Side-chain edits in a minibinder against a bacterial DUF2239 protein

The starting design is a 76-residue minibinder, two helices joined by a loop, that lies against a mostly helical surface of a bacterial DUF2239 domain-containing protein. All structures and outcomes here are predictions from a model, not measurements, and real binding may differ.

Target sequence: MTHEPIVKYAFFSGEKLIAHGGLEEVATAAKRWRDERESEPLAVYSDETGRAVDLDLRGSLQDVLARLAPARDDMGADTEPPKRQGPGRPKLGVVSKEVTLLPRHWDWLAQQPGGASVTLRKLVEAARRGGGGVEAARRSQEAAYRFMSAMAGDYPGFEEASRALFAHDFGRFDQLVGPWPADVRDHVRRLVAIAARDRLAAAL

Starting binder sequence: SKELKAEYKQLLKEEADLIRQIGELKKAFEASLKNPEARDSPVVMFGLFPQYMSLKRQMDSVTKKLDEAFEKLAAQ

The two are predicted to dock like this:
Amino acid sequence: MTHEPIVKYAFFSGEKLIAHGGLEEVATAAKRWRDERESEPLAVYSDETGRAVDLDLRGSLQDVLARLAPARDDMGADTEPPKRQGPGRPKLGVVSKEVTLLPRHWDWLAQQPGGASVTLRKLVEAARRGGGGVEAARRSQEAAYRFMSAMAGDYPGFEEASRALFAHDFGRFDQLVGPWPADVRDHVRRLVAIAARDRLAAAL
Amino acid sequence: SKELKAEYKQLLKEEADLIRQIGELKKAFEASLKNPEARDSPVVMFGLFPQYMSLKRQMDSVTKKLDEAFEKLAAQ
Repeated sequence: MTHEPIVKYAFFSGEKLIAHGGLEEVATAAKRWRDERESEPLAVYSDETGRAVDLDLRGSLQDVLARLAPARDDMGADTEPPKRQGPGRPKLGVVSKEVTLLPRHWDWLAQQPGGASVTLRKLVEAARRGGGGVEAARRSQEAAYRFMSAMAGDYPGFEEASRALFAHDFGRFDQLVGPWPADVRDHVRRLVAIAARDRLAAAL
Repeated sequence: SKELKAEYKQLLKEEADLIRQIGELKKAFEASLKNPEARDSPVVMFGLFPQYMSLKRQMDSVTKKLDEAFEKLAAQ
């Protein structure tokens, strides 16, 4: 069963992770934490972007949650369908072109289910779509770095861990962050695991 | 040369085996994505990524050697 992942948020008080989950869950936890405690440093970060999220905790919990709901203005613009002139959208069939590959490439293609033409079409289509995967991998790596910089920028080993992250040396990265405060370390490890996953998804 | 043709055939076998191993890694990766605890897991992802990088380096090396050997064979 496939679902779009819910965008998660991490609520920290100092170096402690108090709540990790959807925005409403985190906002509720942050409101209750603020109401029960005097001025403590509070920080909420988006897992997706690594950016701090400024939550307006004024008023009741109901007021807080109401400010989270997106305003859904009705469709304001006229949405008439465009008039079609002439023939409908053309159907694109396959077109034959001559290409030159190495003999071992032709041998491999001929052995594939469906043969060389079907296989080439699938590979080209996958490559054409793969640019989105590379961008996703860049975004998740950036999110990990932003969070790490904000929460661990002064920790011993931060510069070396950053170099390991950008080198995609996740084993060395994991060793370097090991001594960091547990909740910060574990969240950094989670974000970097997402970056590794996205890099693998773009590669495979 | 007899030695060059034998080298080329051995490189083709290495390439085929690397293609198989990359396919198995892809299957393991796809399986991990179906489990929400695995798909965001540092243990899983930090284990899979070095395996990929090792196979990628080996594949790049074999591909380069195959291209070089083919050029030598074509020049005979």

Most of the interface runs along the target's C-terminal helix, from R189 to the terminal L204, and the neighbouring target residues H168, F170 and D174. The binder covers this surface with K26, F29 and L33 from helix 1, D40 from the loop, and P42, M45, F46, F49 and Y52 from helix 2. At a smaller patch, binder residues L12, E15, L66, D67 and F70 gather around target L102, P103 and R104. Each design makes one edit to the binder in the incumbent, meaning the best design so far.

1. F29Y is disfavored by the calculation, and the starting design remains the incumbent. F29, in helix 1, rests against target R197, L200, A201 and L204. Tyrosine keeps these contacts and adds a hydrogen bond to the backbone of R197, so the contacts alone do not explain the decline. Possibly the bond does not repay the cost of taking a hydroxyl out of water.

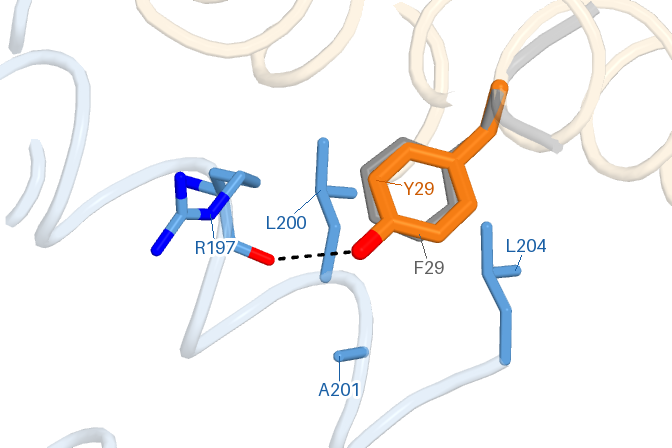
F29Y, with the old side chain in gray, the new one in orange, and target R197, L200, A201 and L204 in blue. The close-ups each come from a single predicted structure, whose polar contacts are dashed; the description keeps to bonds found in a majority of the models.

2. F46Q is predicted to be severely damaging and is dropped. F46, early in helix 2, sits among target F170, D174, V192 and A193. With glutamine there, the model cannot place the binder reliably. A flexible polar amide is probably a poor substitute for a ring on this largely nonpolar surface.

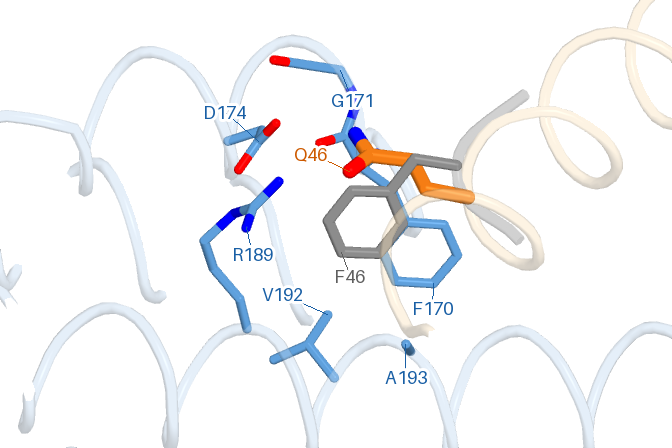
F46Q laid onto the incumbent's pose, near target F170, D174, R189, V192 and A193.

3. Y8D is predicted to be tolerated, but brings no gain and is not kept. Y8, in helix 1, only grazes target R104, and aspartate makes no lasting contact. Binder E15 also loses its salt bridge to R104, and binder L66 its contact with the same residue, which suggests that these interactions contribute little.

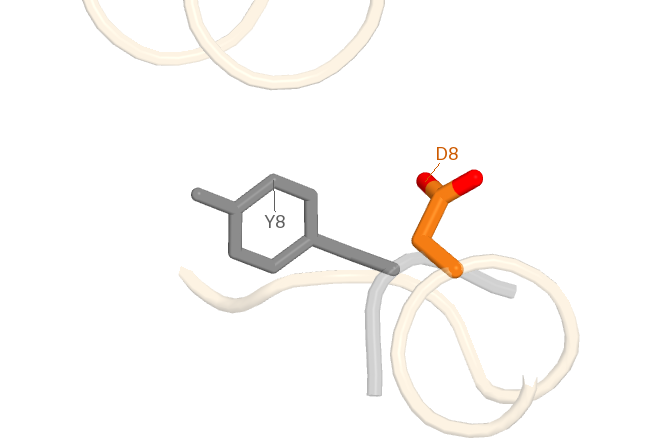
Y8D, with the old binder laid onto the new pose and no target residue close enough to draw.

4. M45H gives a poorer predicted binder, so the incumbent stands. M45, in helix 2, spans target A193 and R197, whereas histidine reaches only R197. The hydrogen bond from binder K26 to the backbone of target L204 disappears, as do the contacts of binder E15 and L66 with target R104. A stiff, polar ring may follow the target helix less well than methionine does.

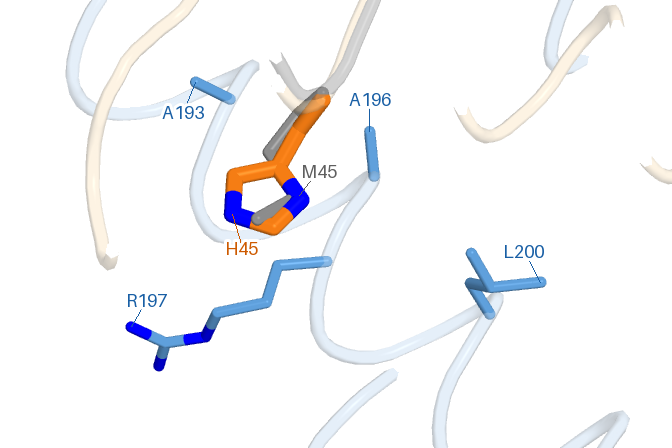
M45H beside target A193, A196, R197 and L200.

5. F46W is inferior by the score and is set aside. Phenylalanine fits against target F170, D174, V192 and A193, but the tryptophan design has no dependable placement. The penalty is smaller than for glutamine, so aromatic character may count for something, although the larger indole seems to be a poor match for the space.

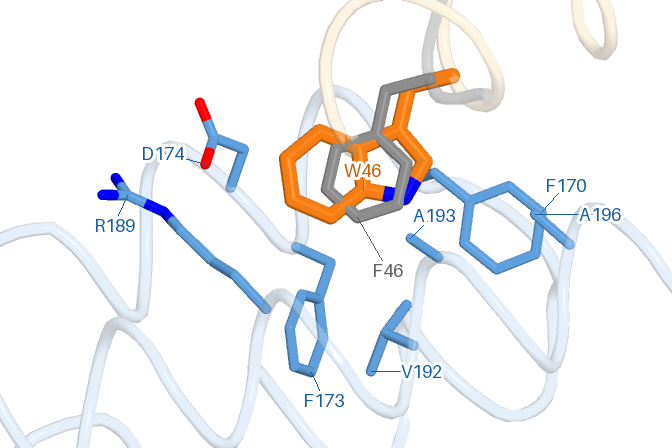
F46W among target F170, F173, D174, R189, V192, A193 and A196.

6. Y52I is predicted to be advantageous, and this design becomes the incumbent. Y52, in helix 2, touches target L200, A203 and L204. Isoleucine keeps both leucines and gives up A203, while the adjacent binder residue M53 gains contact with L200 and A203. Binder K26 loses its hydrogen bond to the target backbone. A compact aliphatic side chain may let helix 2 settle better onto this nonpolar stretch, outweighing the lost bond.

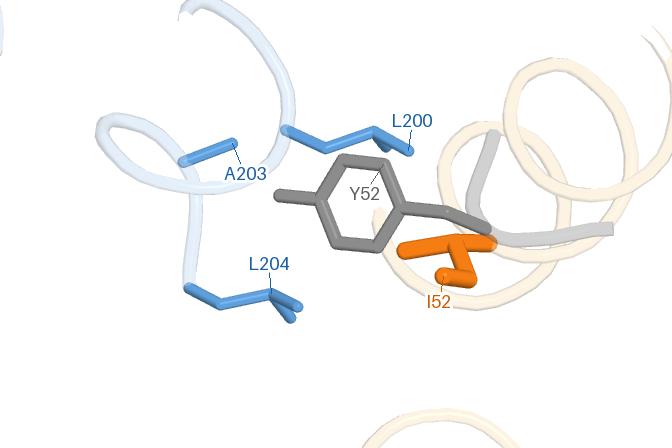
Y52I facing target L200, A203 and L204.

7. F29M makes the design far less likely to bind, by the model, and is discarded. Where the ring meets target R197, L200, A201 and L204, methionine only brushes L200. In the binder's loop, D40 also loses its contact with target I194 and its salt bridge to R197. Hydrophobicity alone appears insufficient here, and the ring may help hold the loop against the target.

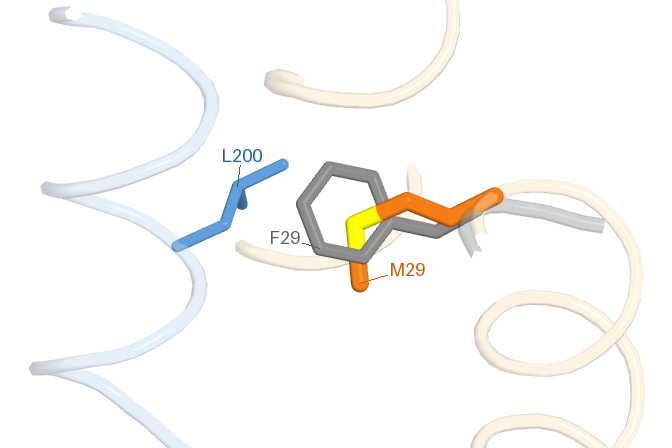
F29M near target L200, with the old binder laid onto the new pose.

8. F70Y is disfavored by the calculation, leaving the incumbent unchanged. In this incumbent F70, late in helix 2, has no persistent contact with the target. Tyrosine reaches target P103, but the binder shifts: its P42 gains target F170 and V192, and its V43 gains F170, while D40 loses target I194 and R197, and M45 loses target A193. The cost plausibly comes from this rearrangement far from the edit.

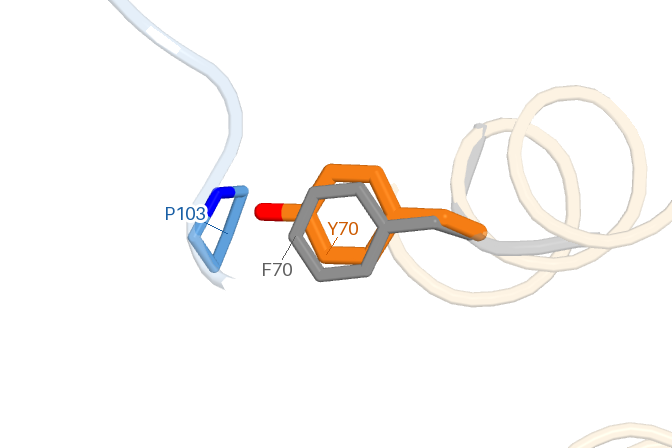
F70Y near target P103, with the old binder laid onto the new pose.

9. D40N is far inferior by the score and is not carried forward. From the loop, D40 lies against target I194 and forms a salt bridge with target R197. Asparagine has nearly the same shape but no charge, and with it the binder's position becomes uncertain. This points to the charge pair as an anchor for the loop.

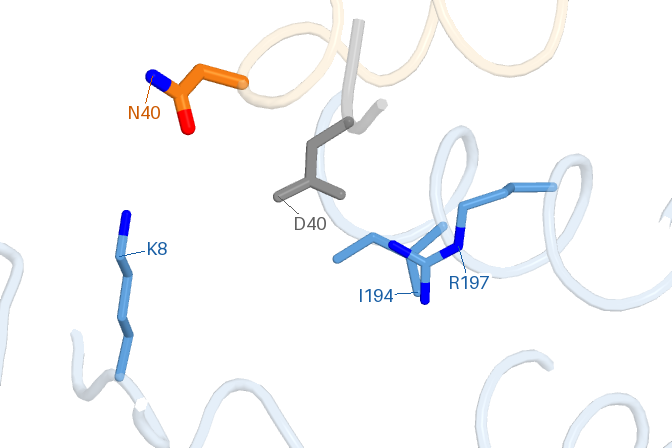
D40N laid onto the incumbent's pose, with target K8, I194 and R197.

10. F29D is predicted to be highly damaging, and the incumbent stays. The edit replaces the ring that covers target R197, L200, A201 and L204, and the model finds no convincing arrangement of the complex. Although an arginine is nearby, a short carboxylate probably cannot cover the leucines and would be costly to bury beside them.

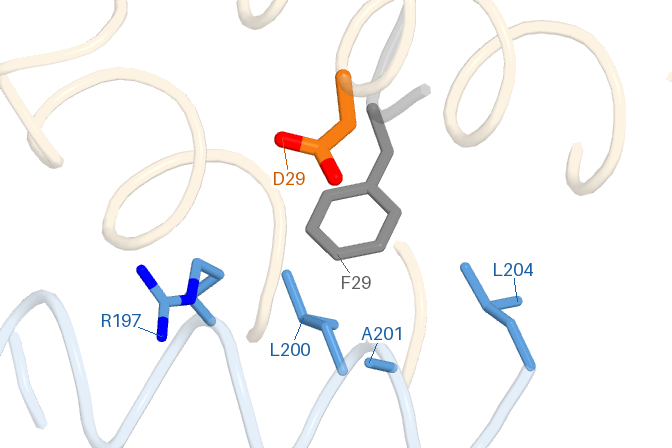
F29D laid onto the incumbent's pose, beside target R197, L200, A201 and L204.

11. M45L yields a poorer predicted binder and is dropped. Leucine retains target A193 but loses R197, the reverse of histidine. Binder F29 trades target A201 and L204 for A196, binder K56 picks up L204, and binder D40 parts from target I194. Neither replacement bridges A193 and R197, which suggests that methionine's long, unbranched chain is what suits the site.

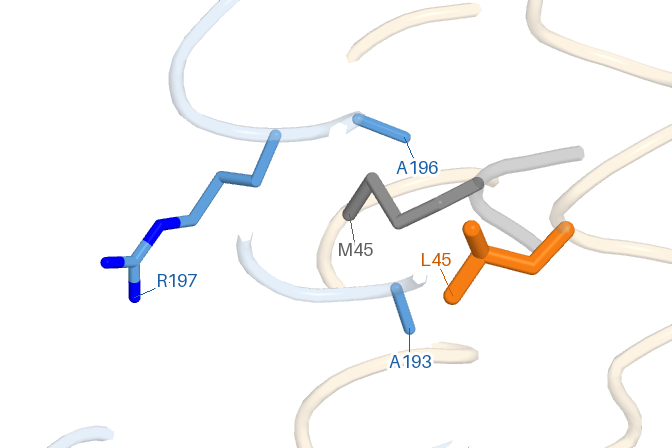
M45L beside target A193, A196 and R197.

12. F49Y is favored by the calculation and joins Y52I in the incumbent. F49, in helix 2, contacts target H168, F170, A196, R199 and L200. Tyrosine keeps all but A196 and adds a hydrogen bond to R199. The likely benefit is that this site has both a nonpolar surface for the ring and a polar partner for the hydroxyl.

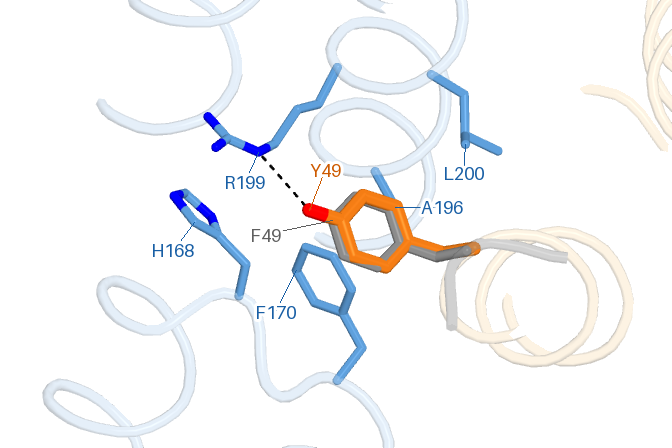
F49Y among target H168, F170, A196, R199 and L200.

13. R39E leaves the design much less likely to bind, by the model, and is rejected. R39, in the binder's loop, hydrogen-bonds through its backbone to target R197, whereas glutamate makes no stable contact. Binder F29 slips from target A201 and L204 toward A196, binder K56 gains L204, and binder D40 loses target I194. Because the lost bond belongs to the backbone, the effect is probably indirect: a second negative charge beside D40 may reshape the loop.

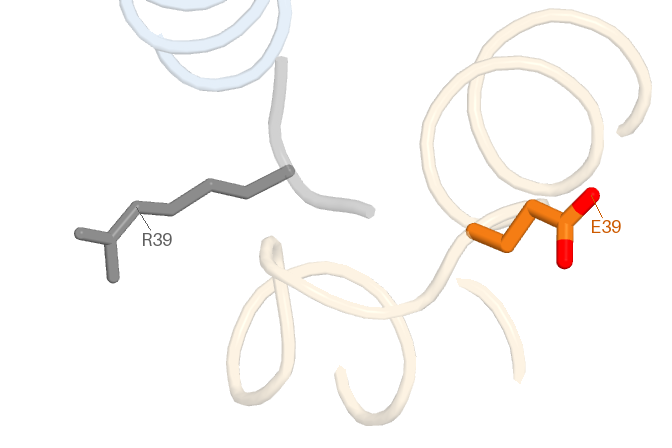
R39E, with the old binder laid onto the new pose and no target residue near enough to show.

14. T63S is about level with the incumbent by the score, so threonine stays. T63, in helix 2, has only a glancing contact with target R104, and serine has none that persists. The methyl group removed by the edit seems to matter little to the interface.

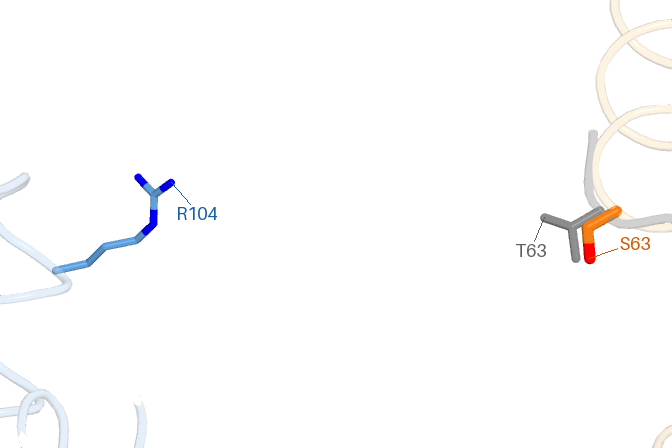
T63S near target R104.

15. F29H is strongly disfavored by the calculation and is not kept. Phenylalanine's contacts with target R197, L200, A201 and L204 give way to a complex whose arrangement is uncertain. Histidine is flat and aromatic but smaller and more polar. Taken with the other edits here, this suggests a need for both a full-sized ring and a nonpolar character.

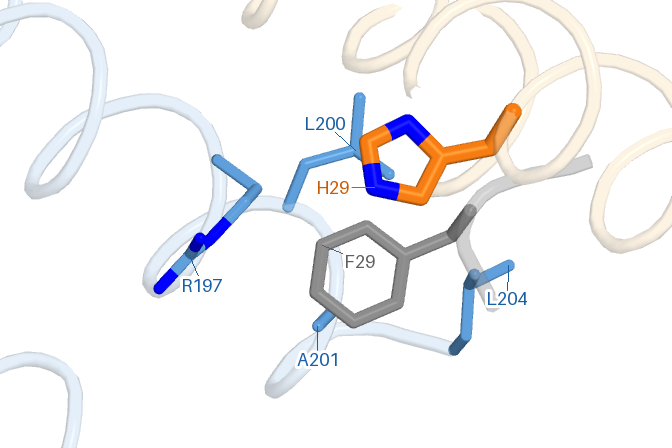
F29H beside target R197, L200, A201 and L204.

16. F70Y, now made alongside Y49, is superior by the score and enters the incumbent. This time F70 already touches target L102 and P103, and tyrosine keeps both. Binder L12 loses its contact with target R104, but the shift seen in design 8 does not recur. The contacts do not explain the gain. Since the two F70Y designs differ only at position 49, Y49 may steady the main interface enough to accommodate the edit.

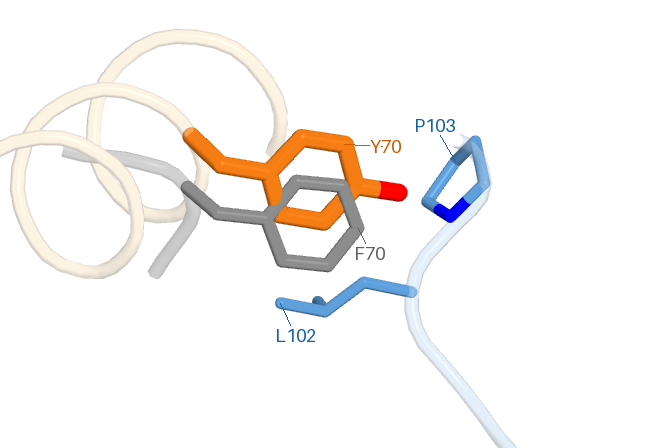
F70Y beside target L102 and P103.

The best design overall is design 16, which carries F49Y, Y52I and F70Y. It is a far better predicted binder than the starting design, and its interface is modelled with confidence.

Final binder sequence: SKELKAEYKQLLKEEADLIRQIGELKKAFEASLKNPEARDSPVVMFGLYPQIMSLKRQMDSVTKKLDEAYEKLAAQ

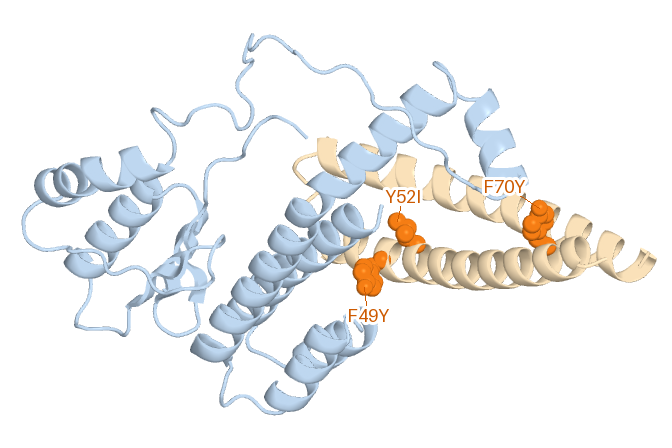
The final complex, with the target in pale blue, the binder in pale orange, and the side chains that differ from the start as orange spheres.

The predictions favor a binder that covers the target's C-terminal helix with closely fitting nonpolar side chains and pairs a charge with target R197. Binder positions 29, 40 and 46 appear to carry the interface. Position 29 does best with phenylalanine against target L200, A201 and L204: tyrosine is worse, and methionine, histidine and aspartate are far worse. Position 46 also prefers phenylalanine, beside target F170 and V192, over a bulkier ring or a polar amide. In the loop, the model favors the charge of D40 with arginine retained at 39, so neutralizing the first or reversing the charge of the second is best avoided.

Around these anchors, the predictions favor methionine at binder position 45 to span target A193 and R197, tyrosine at 49 to hydrogen-bond with target R199, and isoleucine at 52 against target L200 and L204. Binder positions 8 and 63, on the fringe near target R104, accept the edits tried. Tyrosine at binder position 70, over target L102 and P103, is favored with Y49 present and disfavored without it, so it should be judged together with the rest of the interface.